Substitutions in a minibinder against UPF0235 protein DDW89_07545

The target, UPF0235 protein DDW89_07545 from Gammaproteobacteria: MPPDMFYRWDGPDMILALQVQPSARRMGIIGPYGDRLKIAIAAPANKGRANQQLLRWLAEALDLPLQQFELVQGATSRAKRIRIRNAPPLLAQRLRHWDRMP

The starting design, a 94-residue minibinder: SRRREAESDYREIERRLDEAAREVSDDEATLAYAERARREFRQIFASLFAKLRSSPVFREIRDLVEDAKSALARIRRYYERRQARRARRGGGSQ

Here is the predicted structure of the unmutated complex.
Amino acid sequence: MPPDMFYRWDGPDMILALQVQPSARRMGIIGPYGDRLKIAIAAPANKGRANQQLLRWLAEALDLPLQQFELVQGATSRAKRIRIRNAPPLLAQRLRHWDRMP
Amino acid sequence: SRRREAESDYREIERRLDEAAREVSDDEATLAYAERARREFRQIFASLFAKLRSSPVFREIRDLVEDAKSALARIRRYYERRQARRARRGGGSQ
Repeated sequence: MPPDMFYRWDGPDMILALQVQPSARRMGIIGPYGDRLKIAIAAPANKGRANQQLLRWLAEALDLPLQQFELVQGATSRAKRIRIRNAPPLLAQRLRHWDRMP
Repeated sequence: SRRREAESDYREIERRLDEAAREVSDDEATLAYAERARREFRQIFASLFAKLRSSPVFREIRDLVEDAKSALARIRRYYERRQARRARRGGGSQ
């Protein structure tokens, strides 16, 4: 009974629950982390820059405009929630690939 | 057969998405969302169905069908919420 996808729908928007590991050697998905997806961030420990680098990386990885992405929780925490406004209705198809990464 | 099952699921979901688009056609935002869901469903299904030779691809098709059912539910709820907003605004005084 793992509930538990790192993403959920809020109307036409999608919410991603992430755990961030900053100051990594490179950006990338590490794997499942409880009910979150763990993501390595290469940015230095500057909180504003790390958050912006995360949003840009996600937008590029999902091939969606950066302006659809908003950090809605966890600005100063490693546990973050990101809103993708007006997400593609079948985006979950792509996100399952991320959940299954080793 | 797994191929016939996938085709049956496609026809059912496609029918439901088409019906949903017609039911919400008086609300431009919801209609756009529904039409996008129809387009994405067709494109993804065609890609997966062309590869339907193995169990992993069949599982991906089943996941796609469940995602489409989730999208259908979101279309309905989004439309209902927008209609409730319009009724409150159209009623004017509350």

The site comprises target W9 on a strand, loop residues G11, P12, L64 and N86 to L90, and helical residues A92, Q93, R96 and H97. The binder faces it with helices 2 and 3. Below, target residues are called such, and all others belong to the binder. Every structure is computed, and every outcome reflects a prediction model's assessment of the interface, not a measurement.

1. Problem: How does E60D/V65L, in helix 3, compare with the starting design? Solution: It ranks lower. Position 60 only grazes the target, and position 65 makes no steady contact before or after. D63 gains a salt bridge with target R96 and a hydrogen bond to target Q93, but F41 loses target L90, D67 loses its hydrogen bond to target Q93, and R59 nears the like-charged target R100. These indirect costs may outweigh the gains. The start remains the running best.

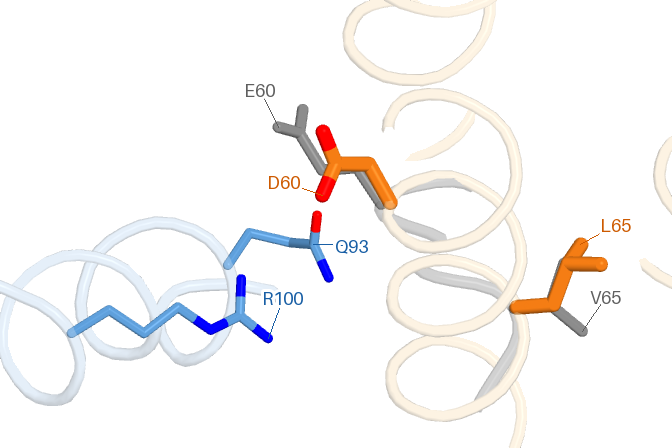
E60D/V65L near target Q93 and R100, with old side chains gray, new ones orange and target residues blue. Only one of the repeated predictions is pictured each time, with dashes for its possible hydrogen bonds; the text follows the consensus of the predictions, so the two can differ.

2. Problem: What does A37L/E40V/R74L do across helices 2 and 3? Solution: Predicted affinity decreases sharply, and no reliable pose emerges. In the running best, A37 lies against target P89, E40 hydrogen-bonds to the backbone of target L90, and R74 rests on target W9 while bonding to the backbone of target P89. Valine and leucine side chains cannot make those bonds, a plausible reason for the loss.

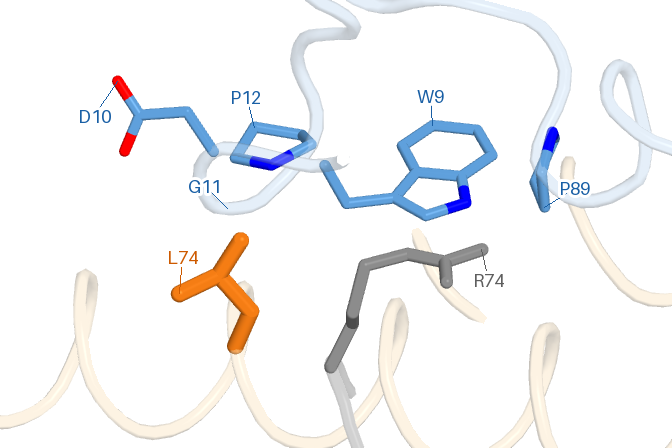
R74L overlaid on the earlier pose, near target W9, P12 and P89.

3. Problem: How does E40D/F41W/D67L fare on the same helices? Solution: The modelled interface improves. The shorter D40 loses the bond to target L90, and W41 only brushes that leucine, where F41 packed against it. L67 trades a salt bridge with target R96 and a hydrogen bond to target Q93 for packing on target A92 and Q93. That nonpolar contact may compensate, but no single substitution can be credited from this comparison. The candidate becomes the running best.

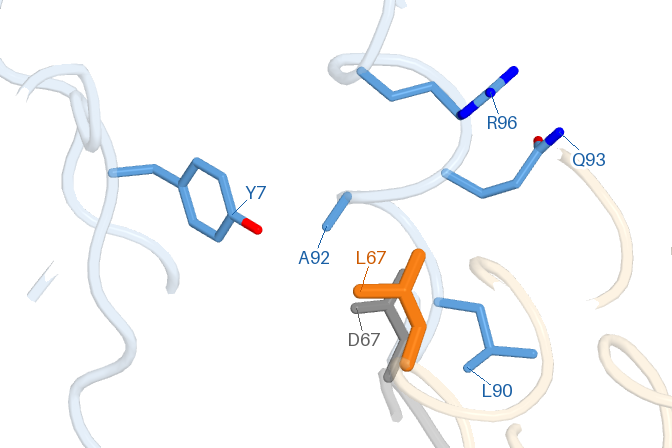
D67L beside target A92, Q93 and R96.

4. Problem: What follows from A21E/S25R, in helix 1 and the next loop? Solution: The candidate ranks far lower and cannot be placed with confidence. Neither original residue touches the target steadily, so contacts offer no explanation. The new charges might disturb the binder's own fold.

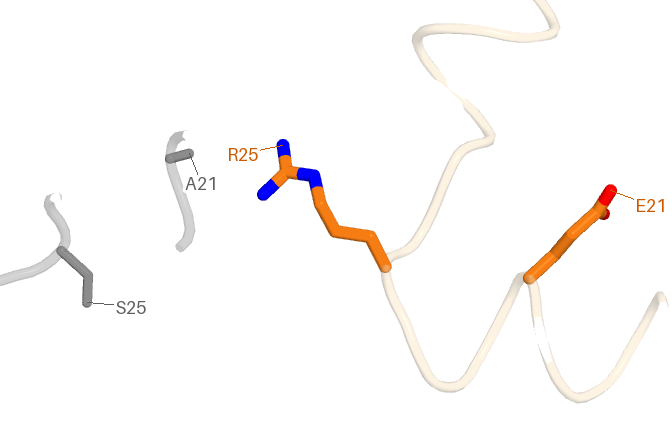
A21E/S25R overlaid on the earlier pose, with no target residue close enough to draw.

5. Problem: How does helix 2 respond to D40E/W41F/I44E? Solution: The set is predicted to be deleterious. E40 and F41 both pack on target L90, while E44 keeps the isoleucine's contacts with target L90 and Q93 and adds a hydrogen bond to the latter. However, L67 leaves target A92 and R74 loses its bond to target P89. A carboxylate beside a leucine may be costly, as may giving up the tryptophan.

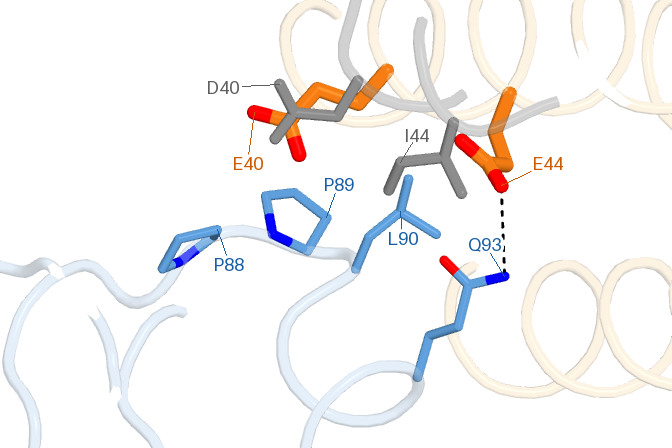
I44E and D40E near target P88, P89, L90 and Q93.

6. Problem: What is the effect of L64N/L67R in helix 3? Solution: The modelled interface deteriorates severely, leaving no dependable pose. Both leucines packed on target Q93, and L67 also on target A92. Asparagine offers less nonpolar surface, and an arginine at 67 could be repelled by target R96.

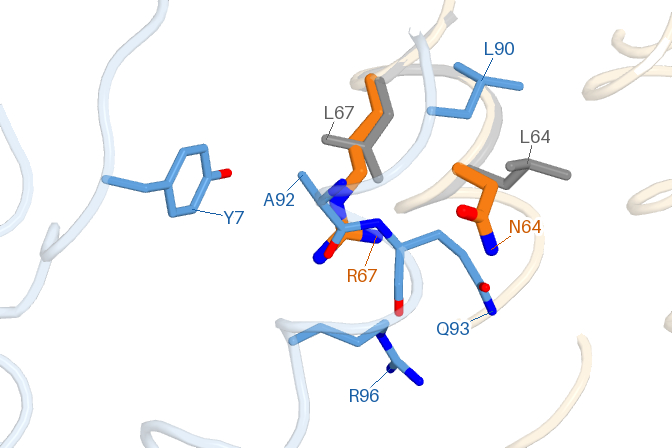
L64N/L67R overlaid on the earlier pose, near target A92, Q93 and R96.

7. Problem: Where does A71R/R74K/Y78H, further along helix 3, rank? Solution: Far lower, with its placement uncertain. A71 sat at the edge of target P89 and L90, where arginine may not fit. Lysine keeps the charge of R74 but lacks the flat guanidinium group that may suit target W9 and the backbone of target P89. Histidine offers target P12 a smaller, more polar ring than Y78 did.

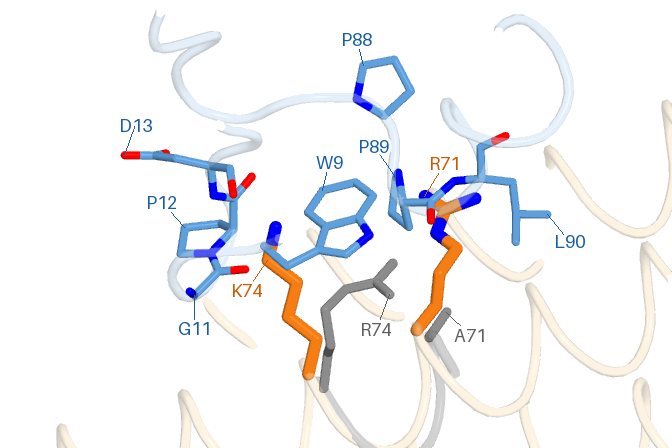
R74K and A71R overlaid on the earlier pose, near target W9, P89 and L90.

8. Problem: What happens with R36T/D63Y/Y78T, spread over helices 2 and 3? Solution: Predicted affinity decreases greatly, and no convincing complex forms. R36 covered target P88 and P89 and bonded to the backbone of target N86, D63 paired with target R96, and Y78 packed on target P12. The threonines probably lack the reach, and tyrosine cannot supply the negative charge.

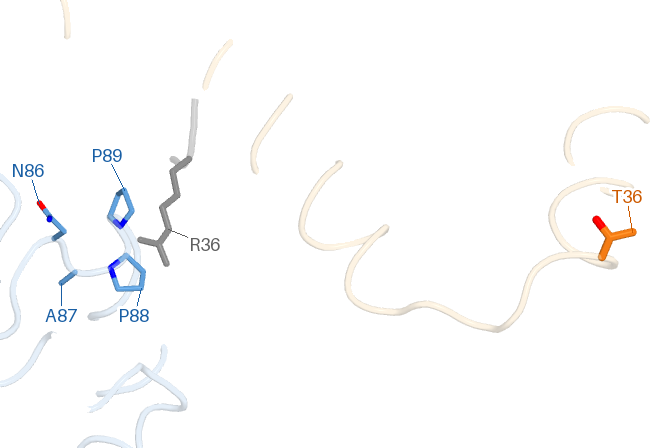
R36T overlaid on the earlier pose, beside target N86 to P89.

9. Problem: How does D40E/L67D, which restores two starting residues, compare? Solution: It ranks higher and becomes the running best. The longer E40 packs on target P88 and L90 and recovers the backbone bond to the latter. D67 gives up the leucine's packing for a salt bridge with target R96. The design now differs from the start only by F41W, so the tryptophan is predicted to be beneficial, although its faint contact with target L90 does not explain why.

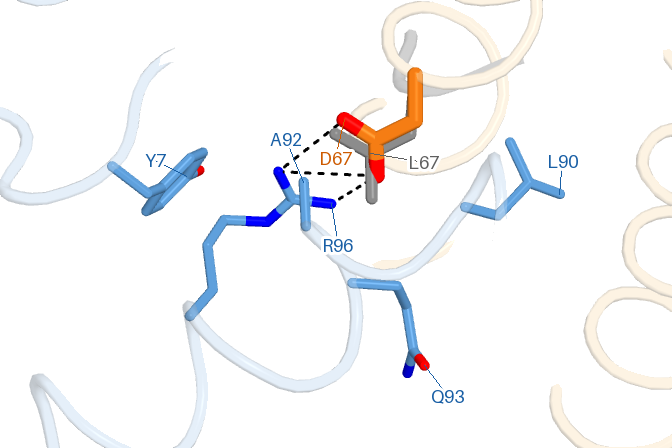
L67D beside target A92, Q93 and R96.

10. Problem: What comes of enlarging two alanines, in helices 2 and 3, with A37Y/A71L? Solution: The pair is predicted to be strongly deleterious, and no pose is trustworthy. A37 packed on target P89, and A71 skimmed target P89 and L90. Larger side chains may leave this loop too little room against the helices.

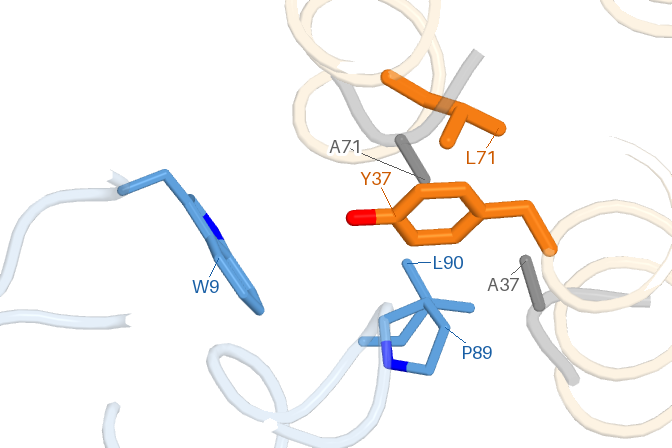
A37Y/A71L near target W9, P89 and L90.

11. Problem: Does P56A/R62K in helix 3 change the prediction? Solution: Yes, predicted affinity increases, and this candidate is the new running best. Neither position contacts the target steadily, before or after. Alanine generally favors a helix more than proline does, so a steadier helix 3 is one possible reason, but the two substitutions are not separated.

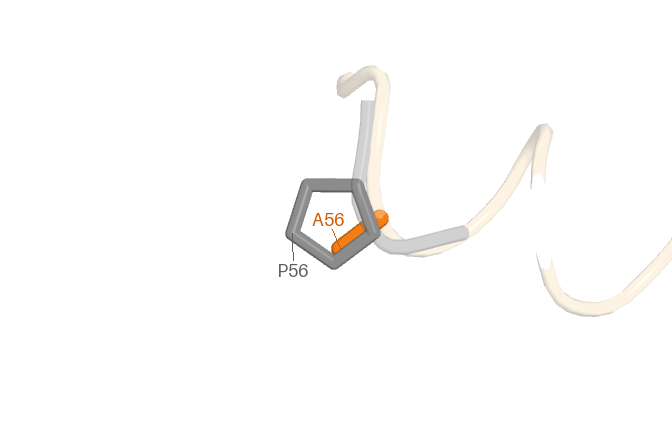
P56A, with no target residue close enough to draw.

12. Problem: How does E40W/E60Q/L64K fare across helices 2 and 3? Solution: It ranks much lower and yields no confident arrangement. E40 lay along target P88 to L90 with its backbone bond, E60 grazed target Q93 and H97, and L64 packed on target Q93. Tryptophan may crowd the loop, while removing two acids and adding a lysine could be unfavorable near target R96.

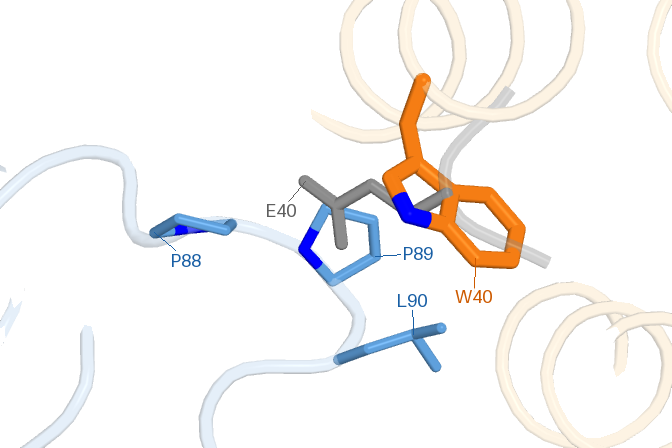
E40W beside target P88, P89 and L90.

13. Problem: What does the conservative pair Y33F/R81K, in helices 2 and 3, do? Solution: The modelled interface deteriorates. F33 packs on target P12 and P89 just as tyrosine did, while K81 loses the arginine's light touch on target G11. Further away, D63 loses both its packing and its salt bridge with target R96. That may account for the decline, though the contacts do not show which substitution causes it.

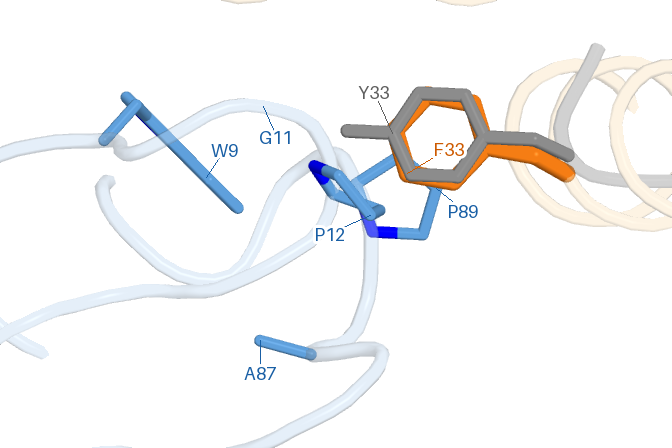
Y33F near target P12 and P89.

14. Problem: What is predicted for Y33G/E40L in helix 2? Solution: A steep decrease in predicted affinity, without a reliable pose. Glycine removes the ring that packed on target P12 and P89 and may loosen the helix. Leucine could still offer packing, but not the hydrogen bond from E40 to target L90.

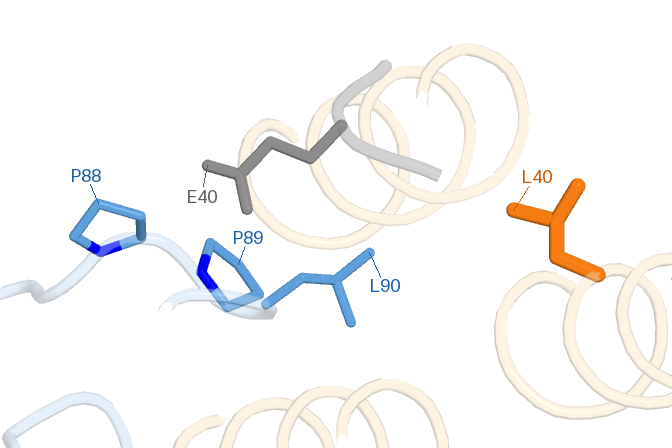
E40L overlaid on the earlier pose, beside target P88, P89 and L90.

15. Problem: Where does W41Y/R74D, in helices 2 and 3, stand? Solution: It ranks far below the running best, and its docking is uncertain. W41 had only marginal contact with target L90. Aspartate is short and reverses the charge at 74, so it probably cannot reproduce the arginine's contacts with target W9 and P89.

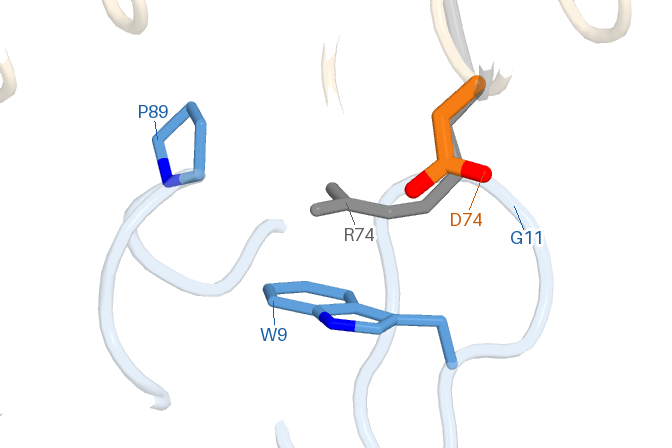
R74D overlaid on the earlier pose, near target W9, G11 and P89.

16. Problem: How does helix 3 take the rings of A68W/R74W/R81H? Solution: The set is predicted to be highly deleterious, with no credible pose. A68 and R81 lightly touched target L90 and G11, respectively. Tryptophan may be too bulky at 68, and at 74 its rigid ring may be unable to reach the backbone of target P89 as arginine did.

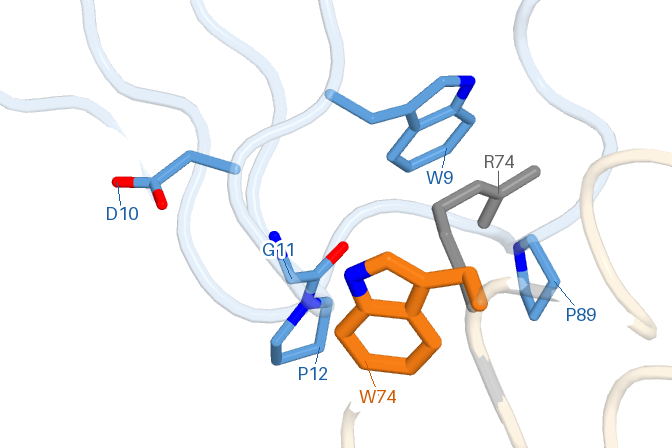
R74W overlaid on the earlier pose, near target W9, P12 and P89.

17. Problem: What results from R36V/E40M/Y78L, three nonpolar replacements in helices 2 and 3? Solution: The modelled interface deteriorates drastically, and the binder finds no assured position. The new side chains cannot make the bonds from R36 and E40 to the backbone of target N86 and L90, and target P12 loses an aromatic partner. Hydrophobicity alone seems a poor substitute.

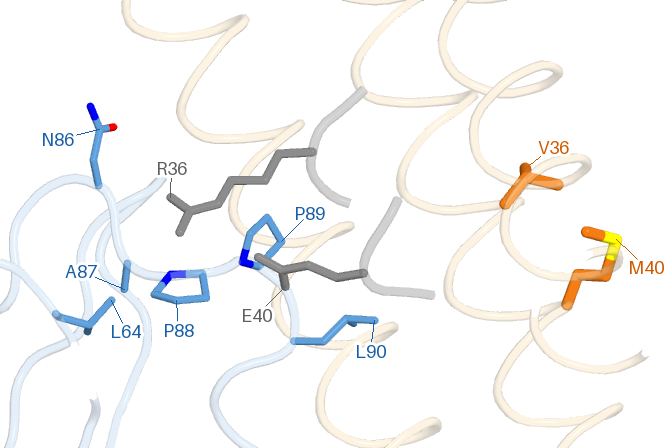
R36V and E40M overlaid on the earlier pose, beside target N86 to L90.

18. Problem: How does D67E/R74Q in helix 3 compare? Solution: Predicted affinity decreases sharply. E67 keeps the salt bridge with target R96 and adds packing there and on target A92 and Q93. Q74 still rests on target W9 but loses the bond to target P89. Y78 gains target G11, R81 pairs with target D10, and I44 leaves target Q93. The added contacts may reflect a shifted, less favorable fit once the arginine is gone.

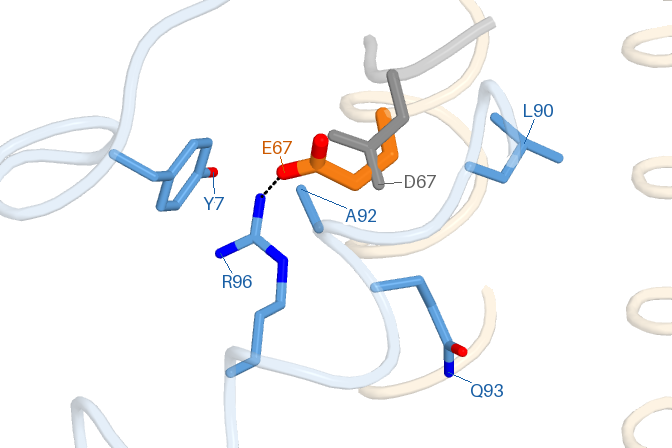
D67E beside target A92, Q93 and R96.

19. Problem: What is the effect of E60D/R74H in helix 3? Solution: It ranks far lower. D60 brushes only target H97. H74 packs on target W9 and G11 and bonds to the backbone of target G11 instead of P89. Again Y78 gains target G11 and R81 pairs with target D10, while D63 loses its salt bridge with target R96. A bond to the other loop apparently does not replace the original one.

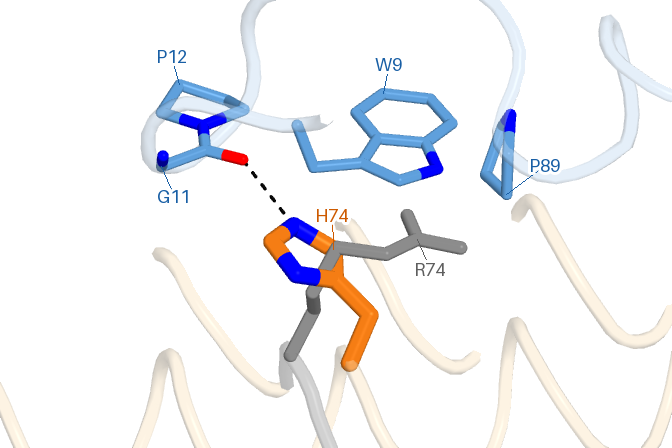
R74H near target W9, G11, P12 and P89.

The best design overall is candidate 11, which carries F41W/P56A/R62K and ranks far higher than the start, with a confidently predicted interface: SRRREAESDYREIERRLDEAAREVSDDEATLAYAERARREWRQIFASLFAKLRSSAVFREIKDLVEDAKSALARIRRYYERRQARRARRGGGSQ

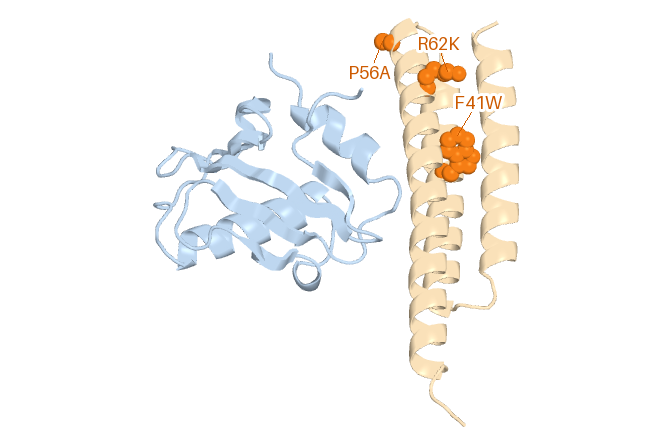
The final complex, with the target pale blue, the binder pale orange and side chains that differ from the start as orange spheres.

The predictions favor a binder that surrounds the target's P88 to L90 loop with both packing and backbone hydrogen bonds. Long polar side chains supply the bonds: R36 to target N86, E40 to target L90, and R74, which also rests on target W9, to target P89. Every candidate replacing R74 ranks far lower, though each carries other substitutions too. Y33 and Y78 give the target prolines aromatic partners, I44 and L64 provide nonpolar packing around target L90 and Q93, and D63 and D67 meet target R96 with negative charge, although leucine at 67 also appears in an improved design.

The predictions also favor tryptophan at 41 and the A56/K62 pair, none of which makes a firm target contact. They weigh against bulk at alanines 37, 68 and 71, nonpolar replacements for the backbone-bonding residues, and added positive charge near target R96, though these cautions are inferred from substitutions made in combination.